The target is a Streptomyces protein containing a peptidoglycan binding-like domain, and the sequence here may be just that domain. The site is a helical surface together with the loops beside it, and the binder is a 126-residue nanobody (VHH). All structures and outcomes below come from computational modelling and have not been checked by experiment.

Target sequence: MDPDGAGTLREGATGPEVTELQQRLLRIPDVYRDGATSGSYDPTLTAAVARFQLWYGIRGDETGVYGNDTRAALESRTAPVSG

Starting nanobody: QVQLVESGGGLVQAGGSLRLSCAASGNISDIYVMGWYRQTPGSQRELVATIAVRRGRFAGNTNYVDSVKGRFTISGDNAKNTVYLQMSSLKPEDTAVYYCNLRQLNLEVLRVYDYWGQGTQVTVSS

Backbone model:
């Protein structure tokens, strides 16, 4: 079955994986302007993901969608957020 | 529309240096990346170096292919909307057509627009 959909987050998603994405993006300069750790993937988060993808050269995922390539890039640039 | 005009290519002996310039003009957003790619006949364009632009300024986010690290430096001049590639310790393997690239994001439609210059030839003789 489609492994590309596993762990992919997009607008409309909710939950702790979205919160973790938001927390990591807040650590990247200037990508998550109005950032919140709401746990909801809203249009503001979509824009932040798109900005991150552009500035860090990620071409493998749909613009604004937190897929495998975007996740790998973000995680490599941020320390684990465990607590 | 965005136009990119490269200059500074030419013939140089191995061990020499060149500086490429790329002037960007047109409808450029605040959210973009400029860079240099190169291509030899029969191959795909390969990334050489990129520099991110944040809030209209060339920021420190640079990226290089491993084969040019320590030899090439990408930089920008905000006032001229121009990016440069300083190429030193040139090798015959660096011979290629060098293309300037600009990628910009339009958040209103969530699209990335990709623009290319016409290319400038760099030839490194042994």
């Amino acid at each position: 079955m489609d492994p590309d959909g596993a762990g992919t987050l997009r607008e409309g998603a909710t939950g702790p994986e979205v919160t973790e994405l938001q927390q990591r993006l807040l650590r990247i300069p200037d990508v998550y302007r109005d950032g919140a750790t709401s746990g909801s993937y809203d249009p503001t988060l979509t824009a932040a993901v798109a900005r991150f993808q552009l500035w860090y050269g990620i071409r493998g995922d749909e613009t604004g969608v937190y897929g495998n390539d975007t996740r790998a890039a973000l995680e490599s640039r941020t320390a684990p957020v465990s607590g | 529309q965005v136009q990119l005009v490269e200059s500074g290519g030419g013939l140089v002996q191995a061990g020499g240096s060149l500086r490429l310039s790329c002037a960007a003009s047109g409808n450029i957003s605040d959210i973009y990346v400029m860079g240099w790619y190169r291509q030899t006949p029969g191959s795909q364009r390969e990334l050489v170096a990129t520099i991110a632009v944040r809030r209209g300024r060339f920021a420190g986010n640079t990226n290089y292919v491993d084969s040019v690290k320590g030899r090439f430096t990408i930089s920008g001049d905000n006032a001229k909307n121009t990016v440069y590639l300083q190429m030193s310790s040139l090798k015959p393997e660096d011979t290629a057509v060098y293309y300037c690239n600009l990628r910009q994001l339009n958040l209103e439609v969530l699209r990335v627009y990709d623009y290319w210059g016409q290319g400038t030839q760099v030839t490194v003789s042994s």

Numbering runs sequentially along each chain, with no antibody scheme. Substitutions always refer to the binder, and target residues are labelled as such.

At the start, CDR1 and CDR2 gather around target W55, while CDR3 lays hydrophobic side chains along the helix from target T46 to L54. Binder Y37, R103 and D114 meet target R59. Each mutant is built on, and compared with, the best design so far, which I call the working design.

## Mutant 1: CDR2 and CDR3

With R54→F + L107→Y + D114→T, predicted affinity falls sharply, and the model finds no reliable binding position. Binder R54 had hydrogen bonded to target Y56, and D114 had formed a salt bridge with target R59. Phenylalanine cannot make that hydrogen bond and threonine has no charge, so losing both may matter. Tyrosine also adds bulk where leucine met target A47.

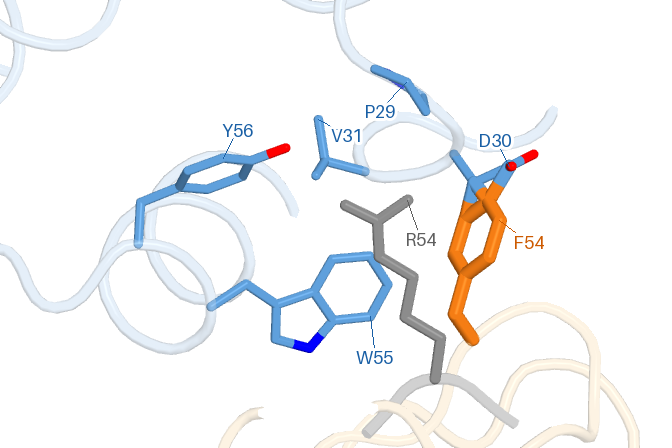
R54→F near target W55 and Y56, with the old side chain in gray, the new one in orange and target residues in blue. The close-ups each come from a single predicted structure, whose polar contacts are dashed; some don't hold up in repeat predictions, and the text doesn't count them.

## Mutant 2: CDR1 and CDR3

V33→M + R103→W + L105→Y is expected to be a much weaker binder, with no trustworthy pose. Binder V33 and R103 both rested on target L54, and L105 on target A50 and R51. All three replacements are bulkier, so crowding along the helix is a reasonable guess.

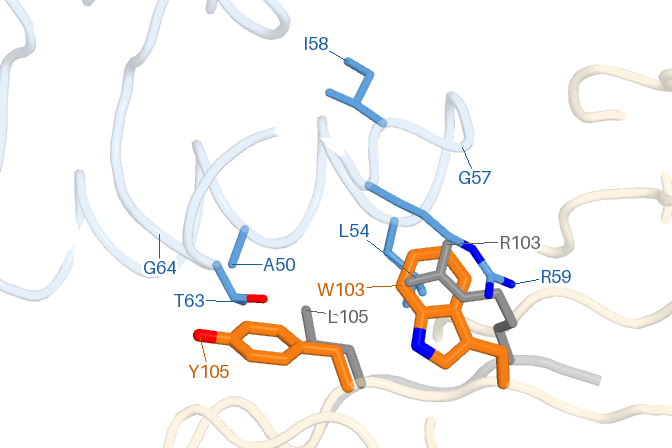
L105→Y and R103→W beside target A50, L54 and R59.

## Mutant 3: along CDR3

The predicted effect of R103→L + L105→F + L110→I is strongly negative, and the complex cannot be placed with confidence. Binder R103 sits close to the like charge of target R59, so leucine looks sensible on paper. Any relief is apparently outweighed, perhaps by poorer packing of these three side chains.

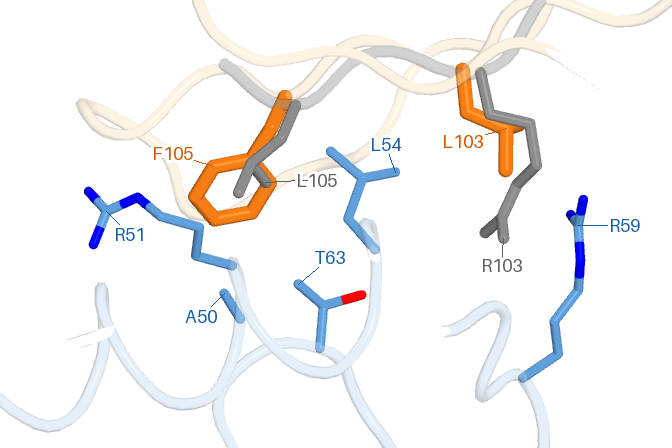
L105→F and R103→L with target A50, R51, L54 and R59.

## Mutant 4: positions 33, 105 and 114

V33→L + L105→I + D114→E leaves predicted affinity about level. Binder L33 keeps contact with target W55 but not L54, while I105 trades target R51 for L54. The longer E114 preserves the salt bridge to target R59. The chemistry is much the same, and the starting sequence remains the working design.

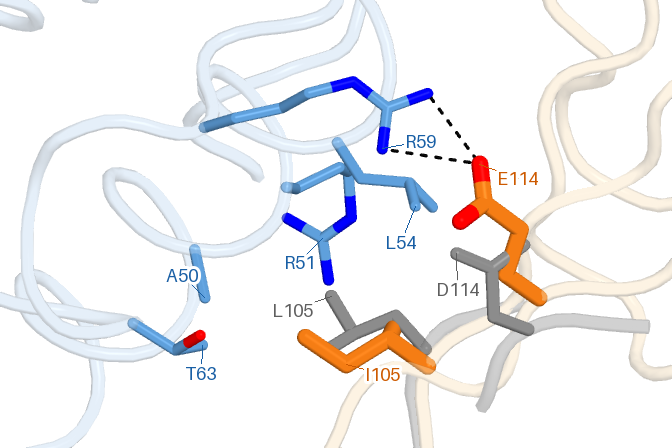
L105→I and D114→E near target A50, L54 and R59.

## Mutant 5: positions 33, 107 and 110

Predicted affinity falls with V33→I + L107→Y + L110→I. Binder Y107 adds a hydrogen bond to target R51, and I110 still covers target T46 and T63, but I33 loses target W55. That loss may contribute, and the new hydrogen bond evidently does not make up the difference.

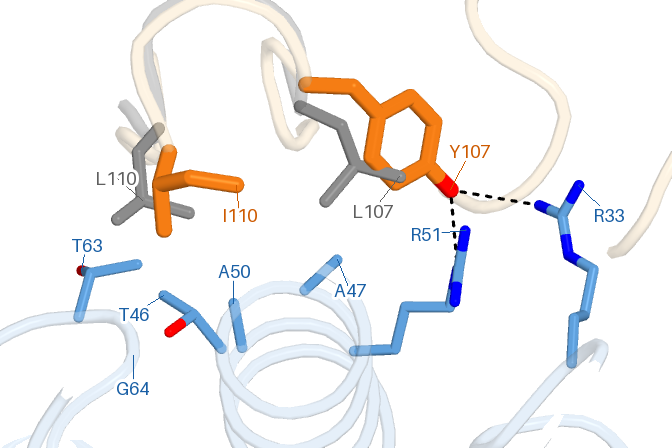
L110→I and L107→Y against target T46, A47, R51 and T63.

## Mutant 6: CDR1 and CDR2

I31→V + Y32→N + A52→P has a positive predicted effect and becomes the working design. Binder V31 and P52 lie against target W55 as their predecessors did, and position 32 still only grazes the target. Elsewhere, binder N61 leaves target Y56, and binder R55 approaches the like charge of target R33. These contacts do not explain the gain, though proline may stiffen CDR2 in a useful shape.

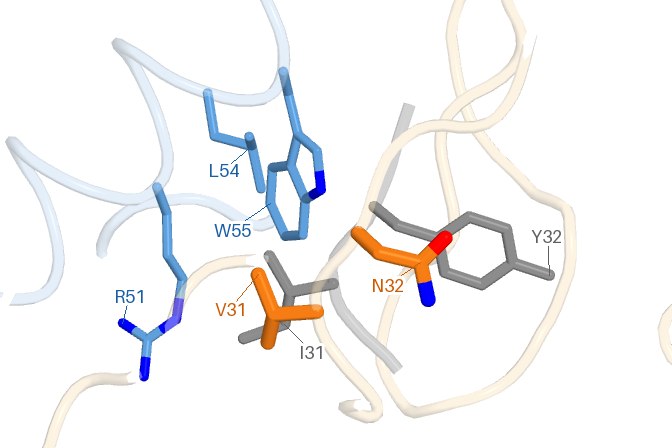
I31→V and Y32→N beside target L54 and W55.

## Mutant 7: all three CDRs

For N32→R + R54→N + L110→T, predicted affinity drops steeply. Binder R32 picks up target L54 and a backbone hydrogen bond with W55, and N54 bonds to target R33. However, T110 loses target T46, binder V31 and V53 lose their contacts with target W55, and binder R55 loses a salt bridge to target D30. Despite new framework contacts, the rearranged interface seems to fit less well.

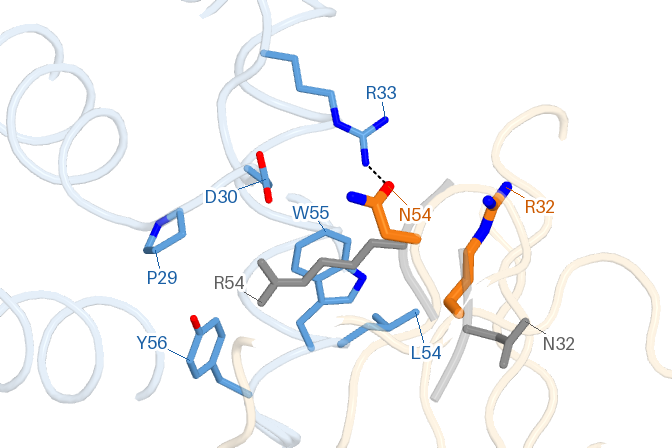
R54→N and N32→R among target P29, R33, L54 and W55.

## Mutant 8: positions 33, 108 and 114

V33→L + E108→R + D114→E is expected to be a stronger binder, and all three are carried forward. Binder L33 covers both target L54 and W55, and E114 holds the salt bridge to target R59, although binder R103 slips off target L54. Position 108 makes no lasting contact either way. Two of these substitutions appeared in the neutral mutant 4, but with a different partner and background, so no single one can take the credit.

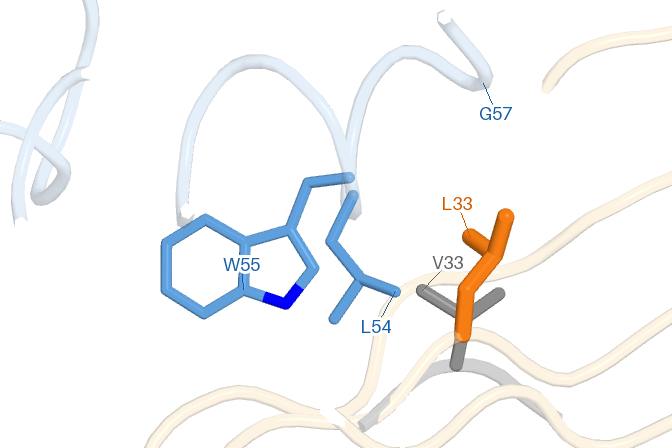
V33→L next to target L54 and W55.

## Mutant 9: within CDR2

The predicted effect is negative for P52→A + R54→A + R55→G. Both alanines still touch target W55, but binder A54 cannot keep arginine's hydrogen bond to the backbone of target P29. G55 gives up the salt bridge to target D30 and the packing on target R33. The loop probably loses both polar anchoring and rigidity.

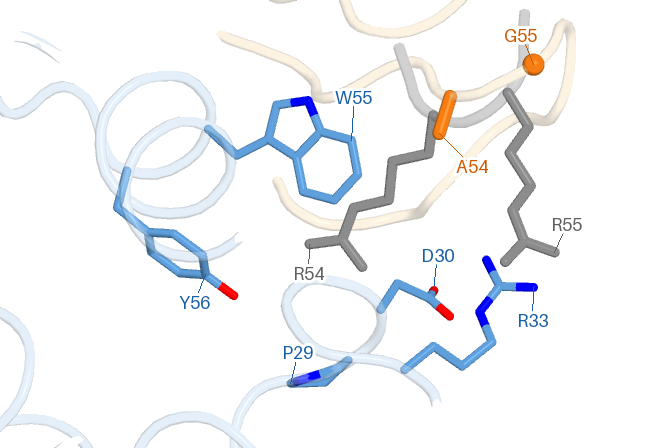
R54→A and R55→G near target P29, D30, R33 and W55.

## Mutant 10: positions 53, 103 and 105

V53→A + R103→K + L105→Y should be a far weaker binder by prediction, and no dependable pose emerges. Binder V53 bonded to target W55 through backbone atoms, which alanine also has, and lysine keeps the charge at 103. Tyrosine over target A50 and R51 is one suspect, since aromatics at 105 also featured in mutants 2 and 3.

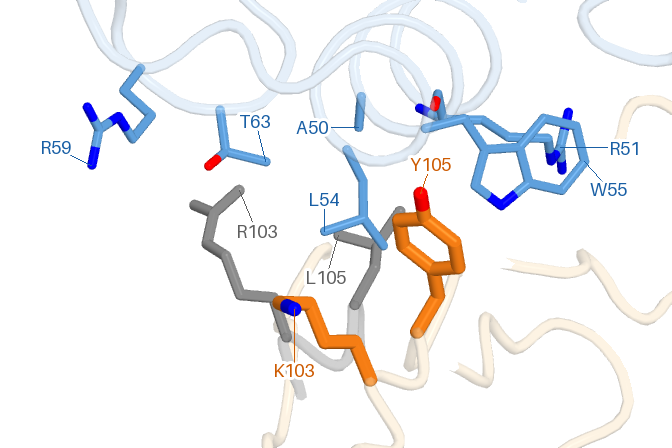
L105→Y and R103→K by target A50, R51, L54 and R59.

## Mutant 11: positions 32, 105 and 112

Predicted affinity falls a long way with N32→S + L105→E + V112→T, and the binding position becomes uncertain. Binder L105 lay on target A50 and R51, and V112 on target L54. Glutamate might pair with that arginine, but putting polar groups on two hydrophobic contacts probably costs more in shed water.

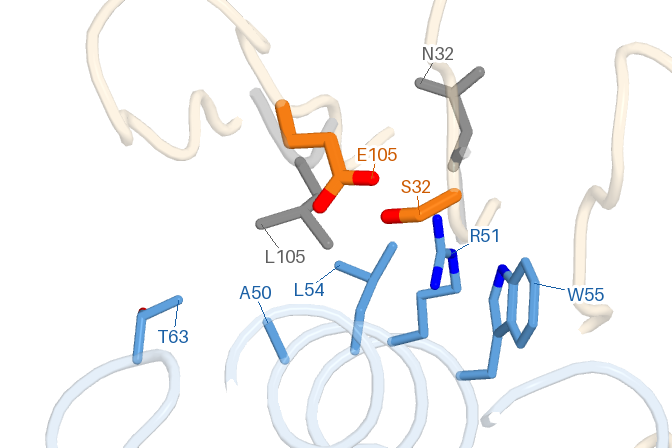
L105→E and N32→S, overlaid on the earlier design's pose, with target A50, R51, L54 and W55.

## Mutant 12: positions 32, 33 and 114

N32→Y + L33→A + E114→D has a large negative predicted effect and yields no convincing complex. Binder Y32 and D114 are simply the starting residues restored. Alanine at 33 is the new element, and it is probably too small to cover target L54 and W55 as leucine did.

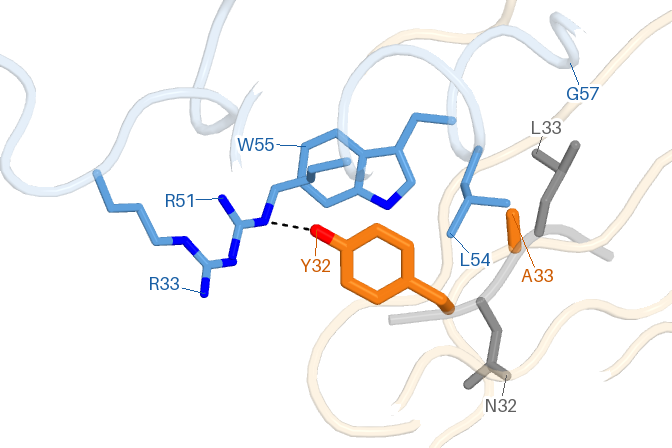
N32→Y and L33→A around target L54 and W55.

## Mutant 13: positions 32, 52 and 114

With N32→I + P52→I + E114→W, the nanobody is expected to bind much more weakly, and the model cannot settle on a pose. Tryptophan cannot replace the salt bridge to target R59. The branched isoleucines may also disturb the loops at target W55, where binder N32 made a backbone hydrogen bond and P52 packed.

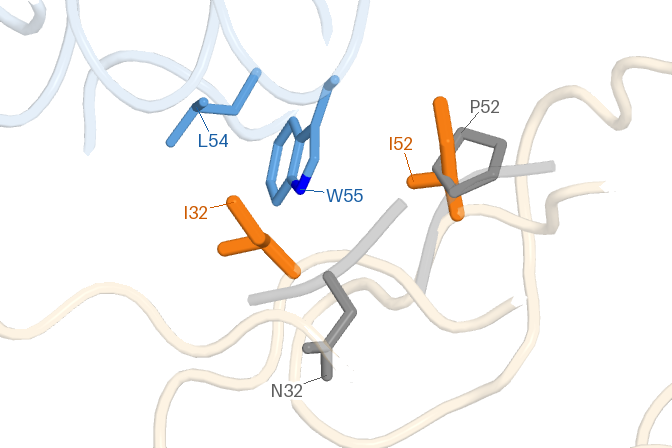
N32→I and P52→I alongside target L54 and W55.

## Mutant 14: positions 32, 54 and 103

N32→S + R54→F + R103→K lowers predicted affinity. Binder S32 keeps the backbone bond with target W55, F54 spreads over target D30, R51 and W55, and K103 moves from target R59 to L54. Gone are the polar links from binder positions 37, 53, 54 and 55 to target R59, W55, P29 and D30, respectively. The extra packing seems a poor exchange for them.

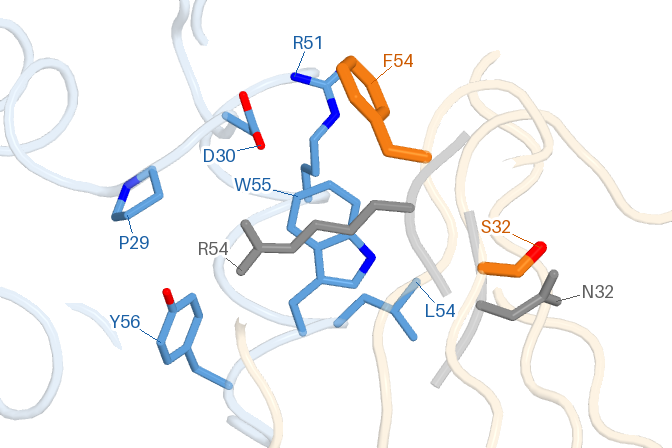
R54→F and N32→S with target D30, R51 and W55.

## Mutant 15: positions 31, 107 and 110

The predicted effect of V31→I + L107→Y + L110→F is heavily negative, with no credible pose. Isoleucine at 31 already fitted against target W55 in the starting design. That points tentatively to the two rings, which may be too bulky where leucines met target T46, A47 and T63.

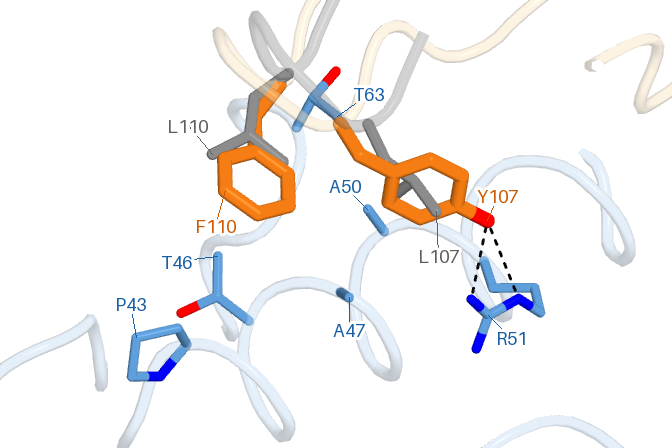
L110→F and L107→Y facing target T46, A47 and T63.

## Mutant 16: positions 54, 104 and 109

Predicted affinity rises with R54→E + Q104→S + V109→I, making this the working design. Binder E54 still packs on target W55, and replaces the bond to target P29 with salt bridges to target R33 and R51. Binder A59 settles onto target D30 and W55, and G60 makes a backbone hydrogen bond with that aspartate.

Binder Y37, V53 and R55 lose the same links as in mutant 14, but here new ion pairs may compensate. Positions 104 and 109 have no stable contact before or after, so the charge reversal is the likeliest cause, although it is not tested alone.

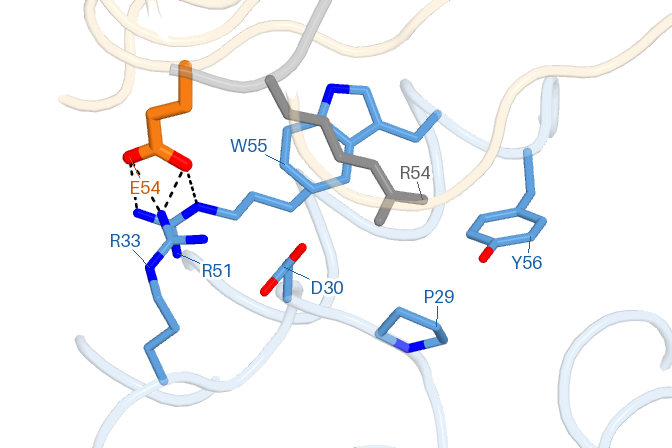
R54→E near target R33, R51 and W55.

## Mutant 17: positions 31, 107 and 110

V31→L + L107→S + L110→P is expected to be a far weaker binder, and its placement is unreliable. Serine removes most of the hydrophobic surface that met target A47. Proline could bend CDR3 away from target T46 and T63, while leucine at 31 changes the shape offered to target W55.

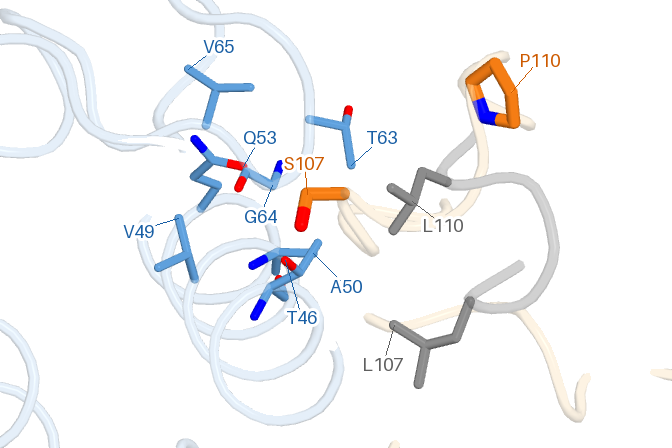
L110→P and L107→S, superimposed on the earlier design's pose, near target T46, A50 and T63.

## Mutant 18: positions 32, 105 and 112

N32→S + L105→I + V112→Y brings a large fall in predicted affinity. Binder S32 retains its backbone bond, I105 extends from target A50 to L54 and T63, and Y112 adds a hydrogen bond to target R59. Binder V31 gains contact with target L54 as binder R103 loses it. The contacts do not account for so large a drop, though tyrosine might crowd that area.

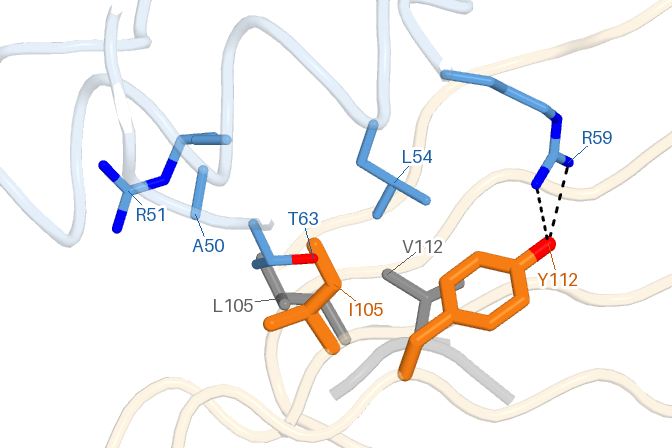
L105→I and V112→Y over target A50, L54, R59 and T63.

## Mutant 19: positions 52, 107 and 110

For P52→K + L107→F + L110→A, the predicted effect is strongly negative. Binder K52 reaches target Y56, F107 reaches target R51, and binder R57 meets target R33. But A110 no longer covers target T46, and binder A59 and G60 lose their hold on the target. Losing proline may reshape CDR2 while the smaller alanine loosens CDR3.

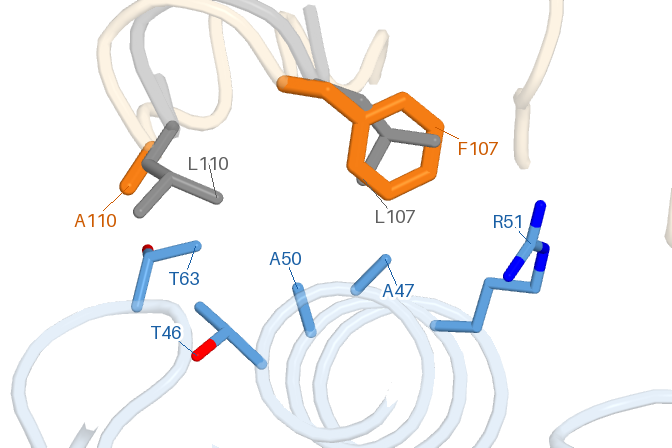
L107→F and L110→A beside target T46, A47, R51 and T63.

## What this target wants

The best design is mutant 16, which also carries the substitutions from mutants 6 and 8. Its modelled interface is confident, and it is expected to be a much stronger binder than the starting nanobody.

Final sequence: QVQLVESGGGLVQAGGSLRLSCAASGNISDVNLMGWYRQTPGSQRELVATIPVERGRFAGNTNYVDSVKGRFTISGDNAKNTVYLQMSSLKPEDTAVYYCNLRSLNLRILRVYEYWGQGTQVTVSS

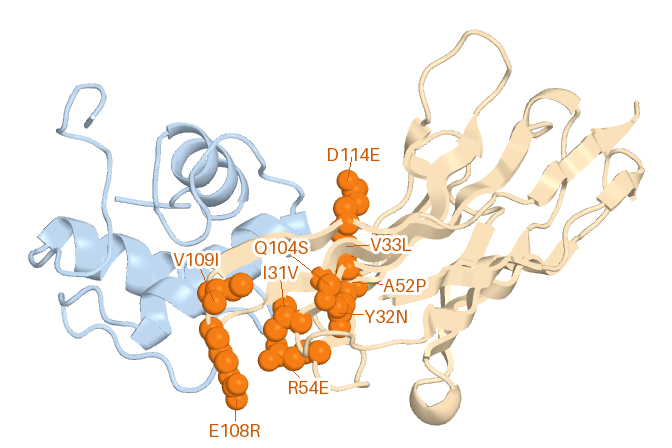
The whole final complex, with the target in pale blue, the binder in pale orange and side chains that differ from the start as orange spheres.

The predictions favor compact hydrophobic residues around target L54 and W55: binder V31, L33, P52 and V112, supported by a backbone hydrogen bond from N32. Along the helix they favor leucines at binder 105, 107 and 110, covering target T46, A47, A50 and T63. Isoleucine at 105 is tolerated in one setting, but every mutant that changes 107 or 110 fares worse.

Around that core, the predictions favor acids facing the target's arginines: binder E54 for target R33 and R51, and an acid at binder 114, here glutamate, for target R59. Binder A59 and G60 add a hold on target D30. Arginine remains the preferred residue at binder 103 despite the like charge nearby.

They disfavor aromatic rings at the CDR3 contacts, small or polar replacements for the hydrophobic residues, and losing the acid at 114. Since substitutions always come in groups, these are patterns across mutants, and the share of each position remains uncertain.